# A helical minibinder against OsmC

Target, the osmotically inducible protein OsmC from Chloroflexota (possibly one domain of it): MSTSATVNGVDSAAIAALRTKLQNEPAAGDTLWRAEVTWRGGFLNEIRIRDLPPSYADEPKALGGSDTAPNPVEQLLGALGSCLAIGYTANASLRGIQIQELRVELEGHIDLPVFLGLREGHAGYTGIEVRVHLKAEAPQEVLEELHQHVLRTSPVGQTIEKAIPLHATLLSD

Starting binder, 71 residues: NPEYERLFRQAKAVAKQIIRVDQKEAAVSRRAKRRGGATPEERREIRRYLRELKRLQRENVRLAAQTAAVA

In silico complex, binder last:
């Protein structure tokens, strides 16, 4: 058995094997992901995911925070950008395409008065603009197809673009 | 307002201290979990960090009250 091929530092054989397994056993692809957020005072919150080092959320000074960590709407942009970047890396690597440069820029608008209860309306982003900077060893038409595939298969992207149920239960003693 | 700005800087410093202590507690807890349990020394360390976190949270509450009084 030869060593695993690792274009872009990705174990492409492992991804390919997983794809084949899930084609044959679709129910095995039903996965659950968790996060726990713990209030640490003011607008500072600890975010703990599995046994990884924690990350944090805060608010900028203008919103009454301590400005020590990104706020939640900024982290949503980060999650989307990361999901897209992983999508490019996974799909390019499965195709043997070496990435030379990948950077994702994101921005969006939020109507702060709606969040603050000063106006009725939608409290979330009204749109998110994404700019992808990709240099890779493939013809442009291949990179364009890759781009469209990544957009159509992004878990975070689809979560943002489609209505999903959100259920919240208050547990107070 | 110079007093407001001073209190903001103090609150930010307290938040940074909270993050530092939280990271230390999380690191000890993660090492202990990978080993299959905490040693008595590690349990004492974790308790010490948790007490410090509570102290810092109370300090943050006091700073917020002072900030509101000058705003």

The site combined target strands, carrying Trp39, Arg40, Leu44, Glu46 and Tyr56, with loops that included Asp51 to Pro54 and Lys61 to Thr68. The binder's first helix made most of the starting contacts, while its second reached the target's Arg40.

All structures and effects on binding described here were computed, and none was measured in a laboratory. Each trial altered the reference, meaning the best design so far. Substitutions were always in the binder, and their contact partners belong to the target.

## Along the first helix

In trial 1, with Lys12 to Arg, the binder was predicted to hold the target about as firmly as before. Lysine had formed a salt bridge with Asp67 and leaned on Thr68, whereas arginine hydrogen-bonded to the backbone of Ser66 and Asp67. The trade looked even, and lysine stayed.

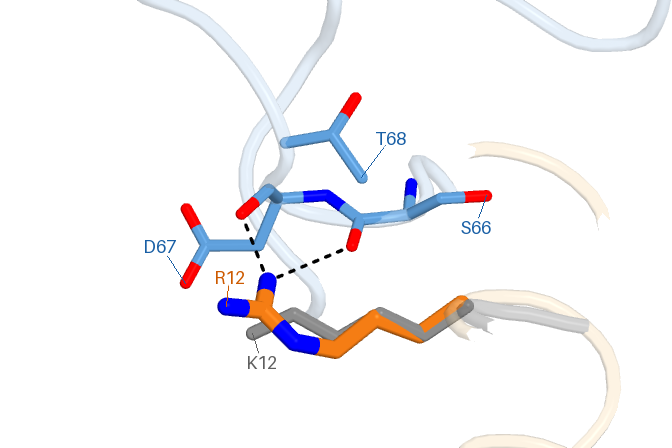
Lys12 to Arg beside Ser66, Asp67 and Thr68, with the old side chain gray, the new one orange and target residues blue. Each close-up shows one of several predicted models, with close polar atoms joined by dashes; some don't hold up in repeat predictions, and the text doesn't count them.

Under trial 2's Tyr4 to Asp and Ala15 to Arg, predicted binding was severely impaired. The binder could not be placed reliably. Tyr4 had rested against Lys61, and Ala15 had grazed Leu44, Ser66 and Thr68. Arginine may have been too bulky there, although losing the tyrosine could also have mattered.

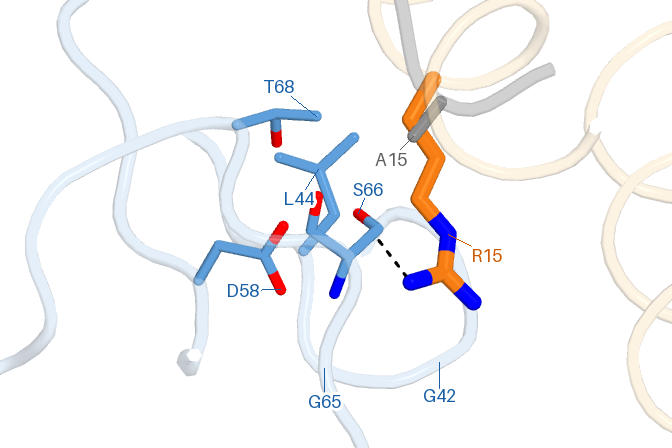
Ala15 to Arg near the target's Leu44, Ser66 and Thr68.

In trial 3, Asp22 to Asn pushed predicted binding sharply downward, leaving no dependable pose. Aspartate had paired with Arg40 and hydrogen-bonded to Tyr56, despite lying near the like-charged Glu46. Asparagine is similar in size but neutral, so the charge may have mattered in this design.

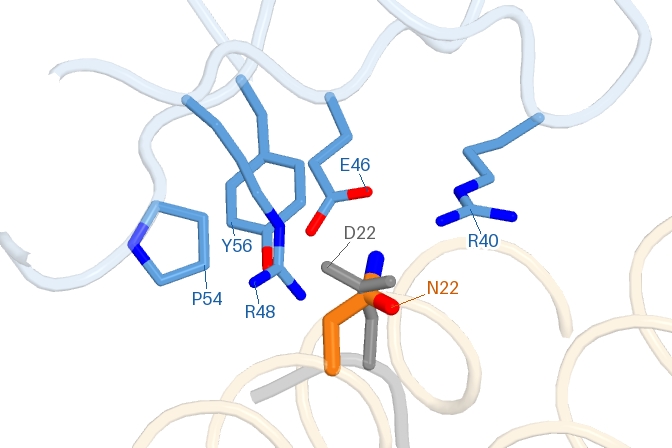
Asp22 to Asn among the target's Arg40, Glu46 and Tyr56.

## The strand surface around Leu44

Trial 4's variant, combining Phe8 to Trp, Ile18 to Trp and Ala64 to Gln, showed improved predicted binding and became the reference. Trp8 kept phenylalanine's contacts with Lys61 and Ser66, reached Asp67 and hydrogen-bonded to the Gly65 backbone. Where Ile18 had met only Leu44, Trp18 also covered Arg40, Glu46 and Tyr56. Gln64, replacing an alanine with no steady partner, touched Gly42 and hydrogen-bonded to Ser66.

Meanwhile, the binder's Asp22 switched its salt bridge from Arg40 to Arg48, and its Lys12 shifted from Thr68 to Ser66. This trial alone could not apportion the credit.

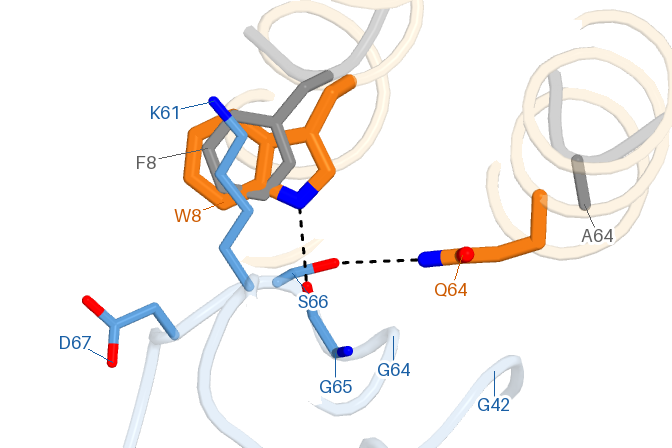
Phe8 to Trp and Ala64 to Gln with the target's Gly42, Lys61, Gly65 and Ser66.

In trial 5, Trp18 to Met likely made a looser binder than the reference, according to the prediction. Methionine still reached Arg40 and Leu44 but missed Glu46 and Tyr56. A flexible chain apparently could not cover this surface as the broad indole had.

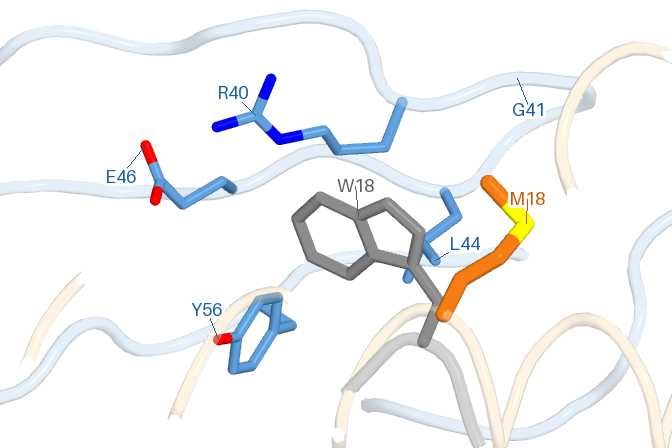
Trp18 to Met over the target's Arg40, Leu44, Glu46 and Tyr56.

With Trp8 to Phe, Trp18 to Ile and Asp22 to Ser in trial 6, the modelled binder held the target less firmly. Phe8 lacked the Gly65 hydrogen bond, and Ile18 reached only Arg40 and Leu44. Ser22 gave up the Arg48 salt bridge but hydrogen-bonded to Glu46 and Tyr56, so a pose was possible without charge at this position.

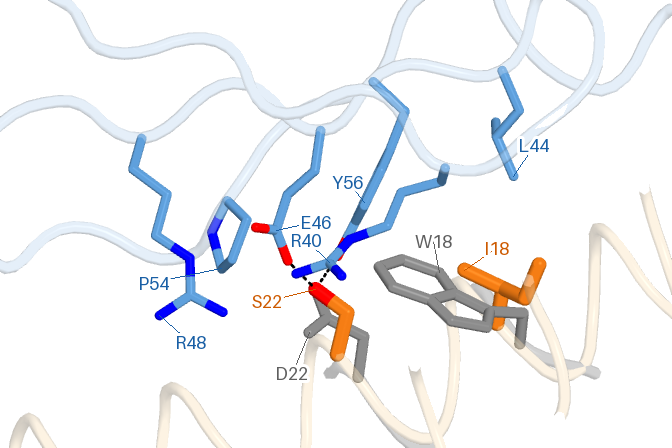
Asp22 to Ser and Trp18 to Ile near the target's Arg40, Leu44, Glu46 and Tyr56.

## The loop from Lys61 to Thr68

Under Trp8 to Glu and Ala26 to Gln in trial 7, computed binding was greatly impaired. No trustworthy arrangement emerged. Glutamate removed the ring lying against Lys61 and Ser66 and brought negative charge toward Asp67, while glutamine added bulk where alanine had met Pro54. Either could have contributed.

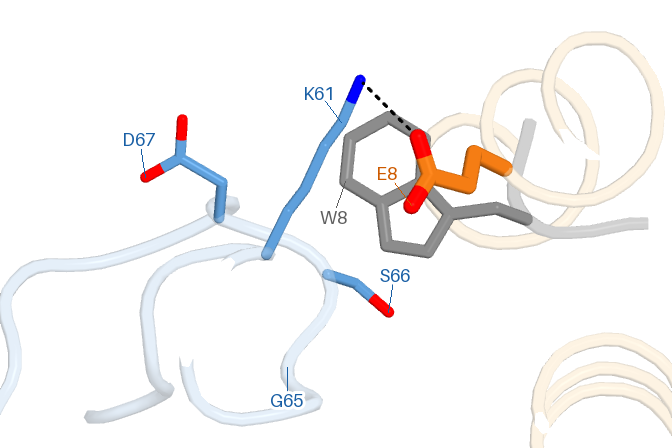
Trp8 to Glu beside the target's Lys61, Gly65, Ser66 and Asp67.

In trial 8, Trp8 to Phe alone drove predicted binding far downward, and the pose became uncertain. Phenylalanine is smaller and lacks the indole NH, the probable donor to Gly65. Yet it had allowed a pose at the start and in trial 6, so the contacts did not explain the size of this loss.

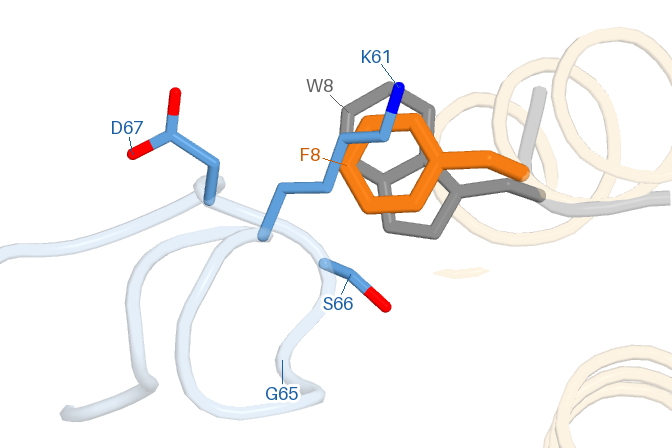
Trp8 to Phe beside the target's Lys61, Gly65, Ser66 and Asp67.

The Lys12 to Tyr variant of trial 9 showed much reduced predicted binding, with no convincing placement. Lysine had lain against Ser66. A rigid, neutral ring may have suited this polar, acidic loop poorly compared with a flexible, positive chain.

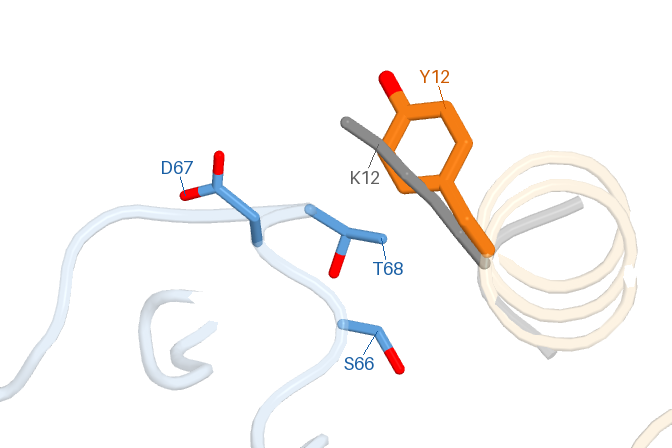
Lys12 to Tyr near the target's Ser66, Asp67 and Thr68.

## Arg40 and the flanking loops

In trial 10, Gln57 to Glu was predicted to make a tighter binder, and it was carried forward. Glutamine had simply rested against Arg40. Glutamate kept that contact and added a salt bridge, while the binder's Asn60 gained a hydrogen bond to the Arg40 backbone. Complementary charge at unchanged length was the likely benefit.

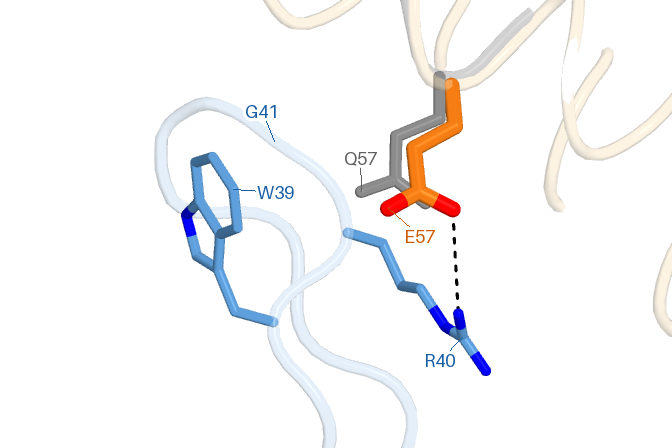
Gln57 to Glu beside the target's Trp39, Arg40 and Gly41.

With trial 11's Trp8 to Tyr, Ala11 to Ser and Glu57 to Asp, the binder was expected to hold the target far less firmly. Tyr8 retained Lys61 but lost Ser66 and Gly65. Ser11, like alanine, only brushed Ser66. Asp57 scarcely reached Arg40, and the salt bridge disappeared. Positions 8 and 57 were both plausible causes.

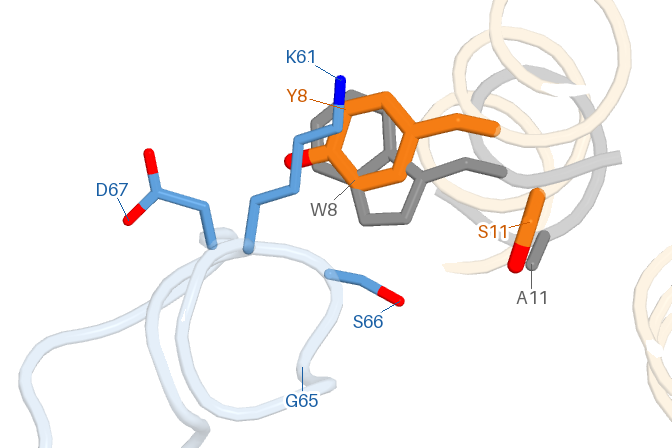
Trp8 to Tyr and Ala11 to Ser near the target's Lys61, Gly65 and Ser66.

Under Lys12 to Arg and Ala26 to Ser in trial 12, predicted binding was improved, and both entered the reference. Arg12 replaced lysine's Ser66 contact with hydrogen bonds to the Ser66 and Asp67 backbone. Ser26 met Pro54 as alanine had, and the binder's Arg30 gained contact with Leu52. Arginine had made no clear difference in trial 1, so the gain could have reflected the serine, the altered background or both.

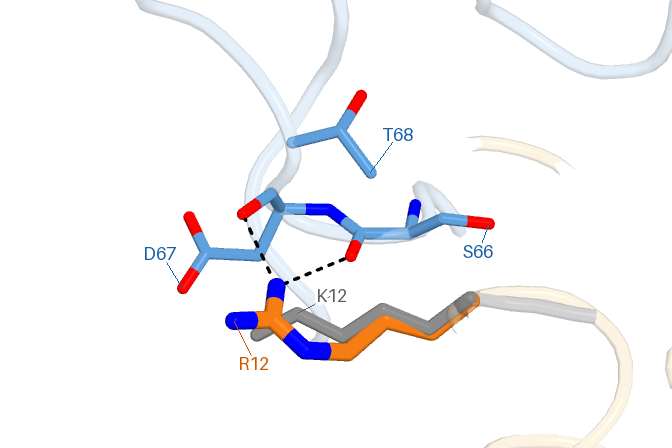
Lys12 to Arg beside the target's Ser66, Asp67 and Thr68.

## Across the strands and loop edges

In trial 13, Trp18 to Ile pushed computed binding steeply downward. Isoleucine kept only Leu44, surrendering Arg40, Glu46 and Tyr56, and the binder's Asn60 and Gln64 also lost contacts. As with methionine, reduced coverage of the strands seemed the best explanation.

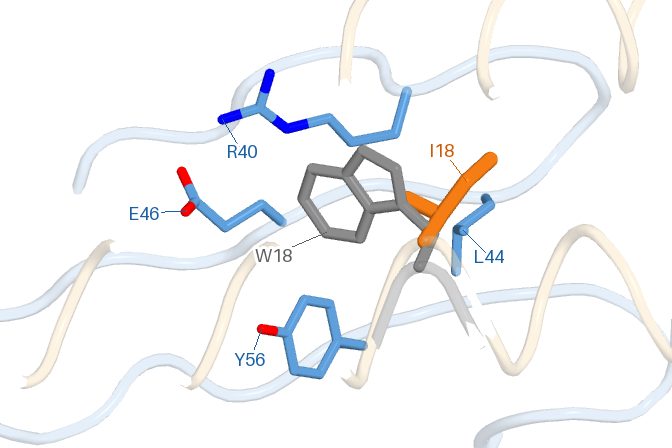
Trp18 to Ile over the target's Arg40, Leu44, Glu46 and Tyr56.

Trial 14's Ser26 to Arg variant showed reduced predicted binding. Arginine kept serine's contact with Pro54 and gained a salt bridge with Asp51, but it also pressed against the positive Arg48. Repulsion or crowding may have outweighed the new pairing.

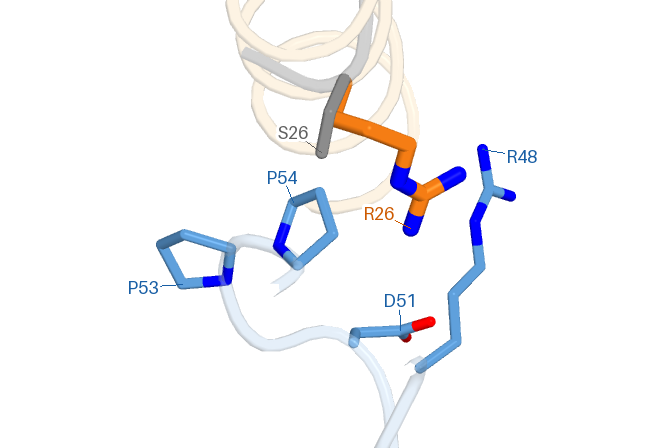
Ser26 to Arg among the target's Arg48, Asp51 and Pro54.

In trial 15, Arg12 to Asn was expected to make a much looser binder than the reference. Asparagine kept the backbone hydrogen bond to Ser66 but lost that to Asp67, and the binder's distant Glu57 lost its salt bridge. Length and positive charge, shared by lysine and arginine, both seemed useful here.

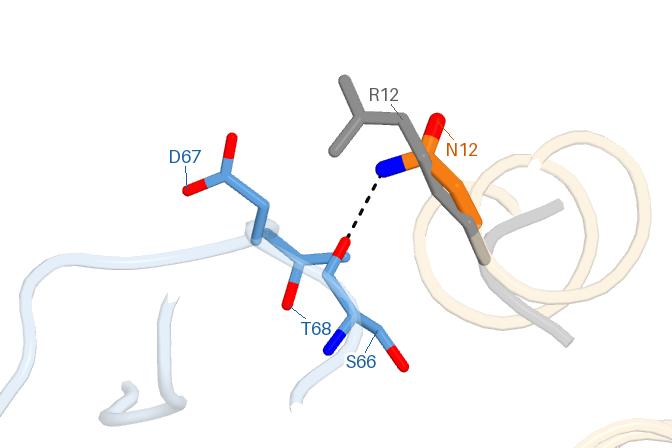
Arg12 to Asn beside the target's Ser66, Asp67 and Thr68.

With Tyr4 to Glu and Glu57 to Asp in trial 16, the modelled binder held the target much less firmly. Tyr4 had only skimmed Lys61, and Glu4 found no stable partner. Asp57 again lost the Arg40 salt bridge, while the binder's Asn60 and Val61 let go of the same strand. Aspartate was probably too short, though it was never tried alone.

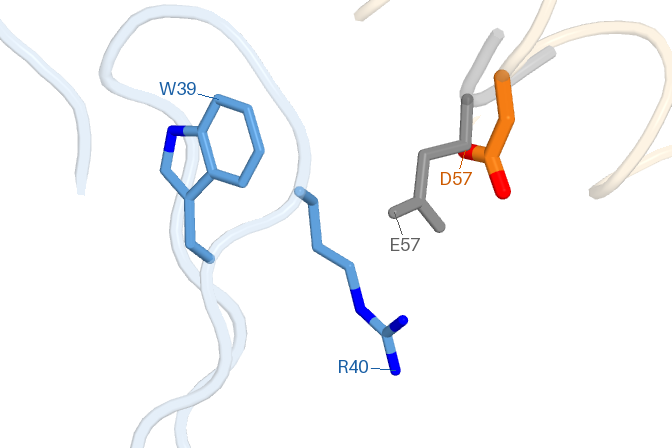
Glu57 to Asp near the target's Trp39 and Arg40.

Under Trp8 to Ser and Ile19 to Thr in trial 17, predicted binding was heavily impaired. The binder had no well-defined position. Serine removed the indole from Lys61, Gly65 and Ser66, while threonine put a smaller, polar group where isoleucine had met Leu44 and Tyr56. Their effects could not be separated.

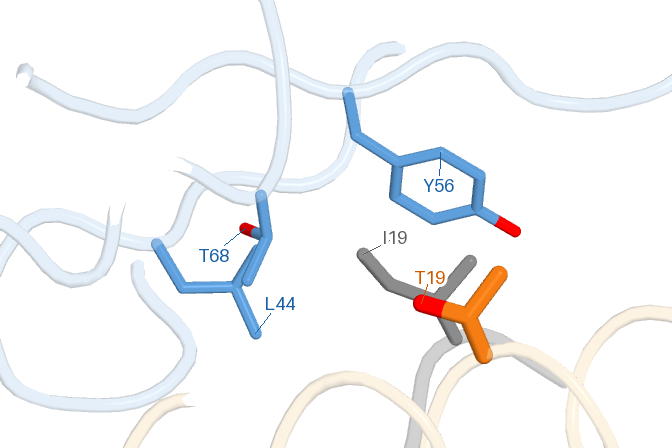
Ile19 to Thr near the target's Leu44, Tyr56 and Thr68, with the variant laid onto the earlier design's pose.

## The interface as a whole

The best design came from trial 12 and carried Phe8 to Trp, Lys12 to Arg, Ile18 to Trp, Ala26 to Ser, Gln57 to Glu and Ala64 to Gln. Its interface was confidently modelled, and its predicted binding far exceeded that of the starting binder.

Final binder: NPEYERLWRQARAVAKQWIRVDQKESAVSRRAKRRGGATPEERREIRRYLRELKRLERENVRLQAQTAAVA

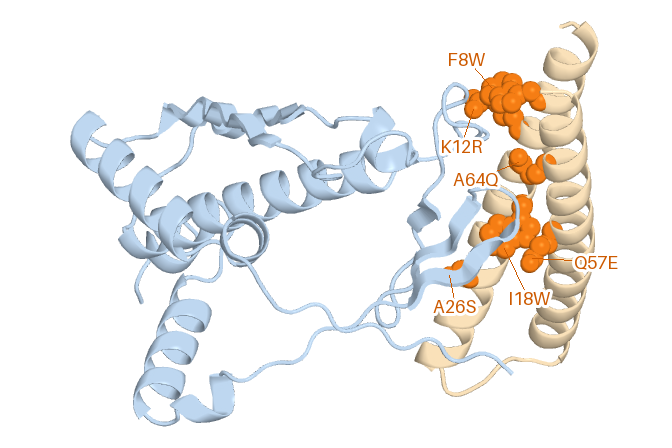
The final complex, with the target pale blue, the binder pale orange and side chains that differ from the start as orange spheres.

The predictions favored three binder residues most clearly: Trp18 spread across the target's strands, Trp8 hydrogen-bonded to the Gly65 backbone, and Glu57 paired with Arg40. They also favored a long, positive side chain at binder position 12, facing Ser66 and Asp67, and a small one at 26, against Pro54. The binder's Ile19 and Asp22 met Tyr56, and its Gln64 met Ser66, though the case for Ile19 and Gln64 rested on combined substitutions.

The predictions argued against shrinking either tryptophan, and against tyrosine or asparagine at 12, asparagine at 22 and arginine at 26. Aspartate at 57, arginine at 15 and acidic residues at 4 also looked unfavorable, but each was tried only alongside other changes.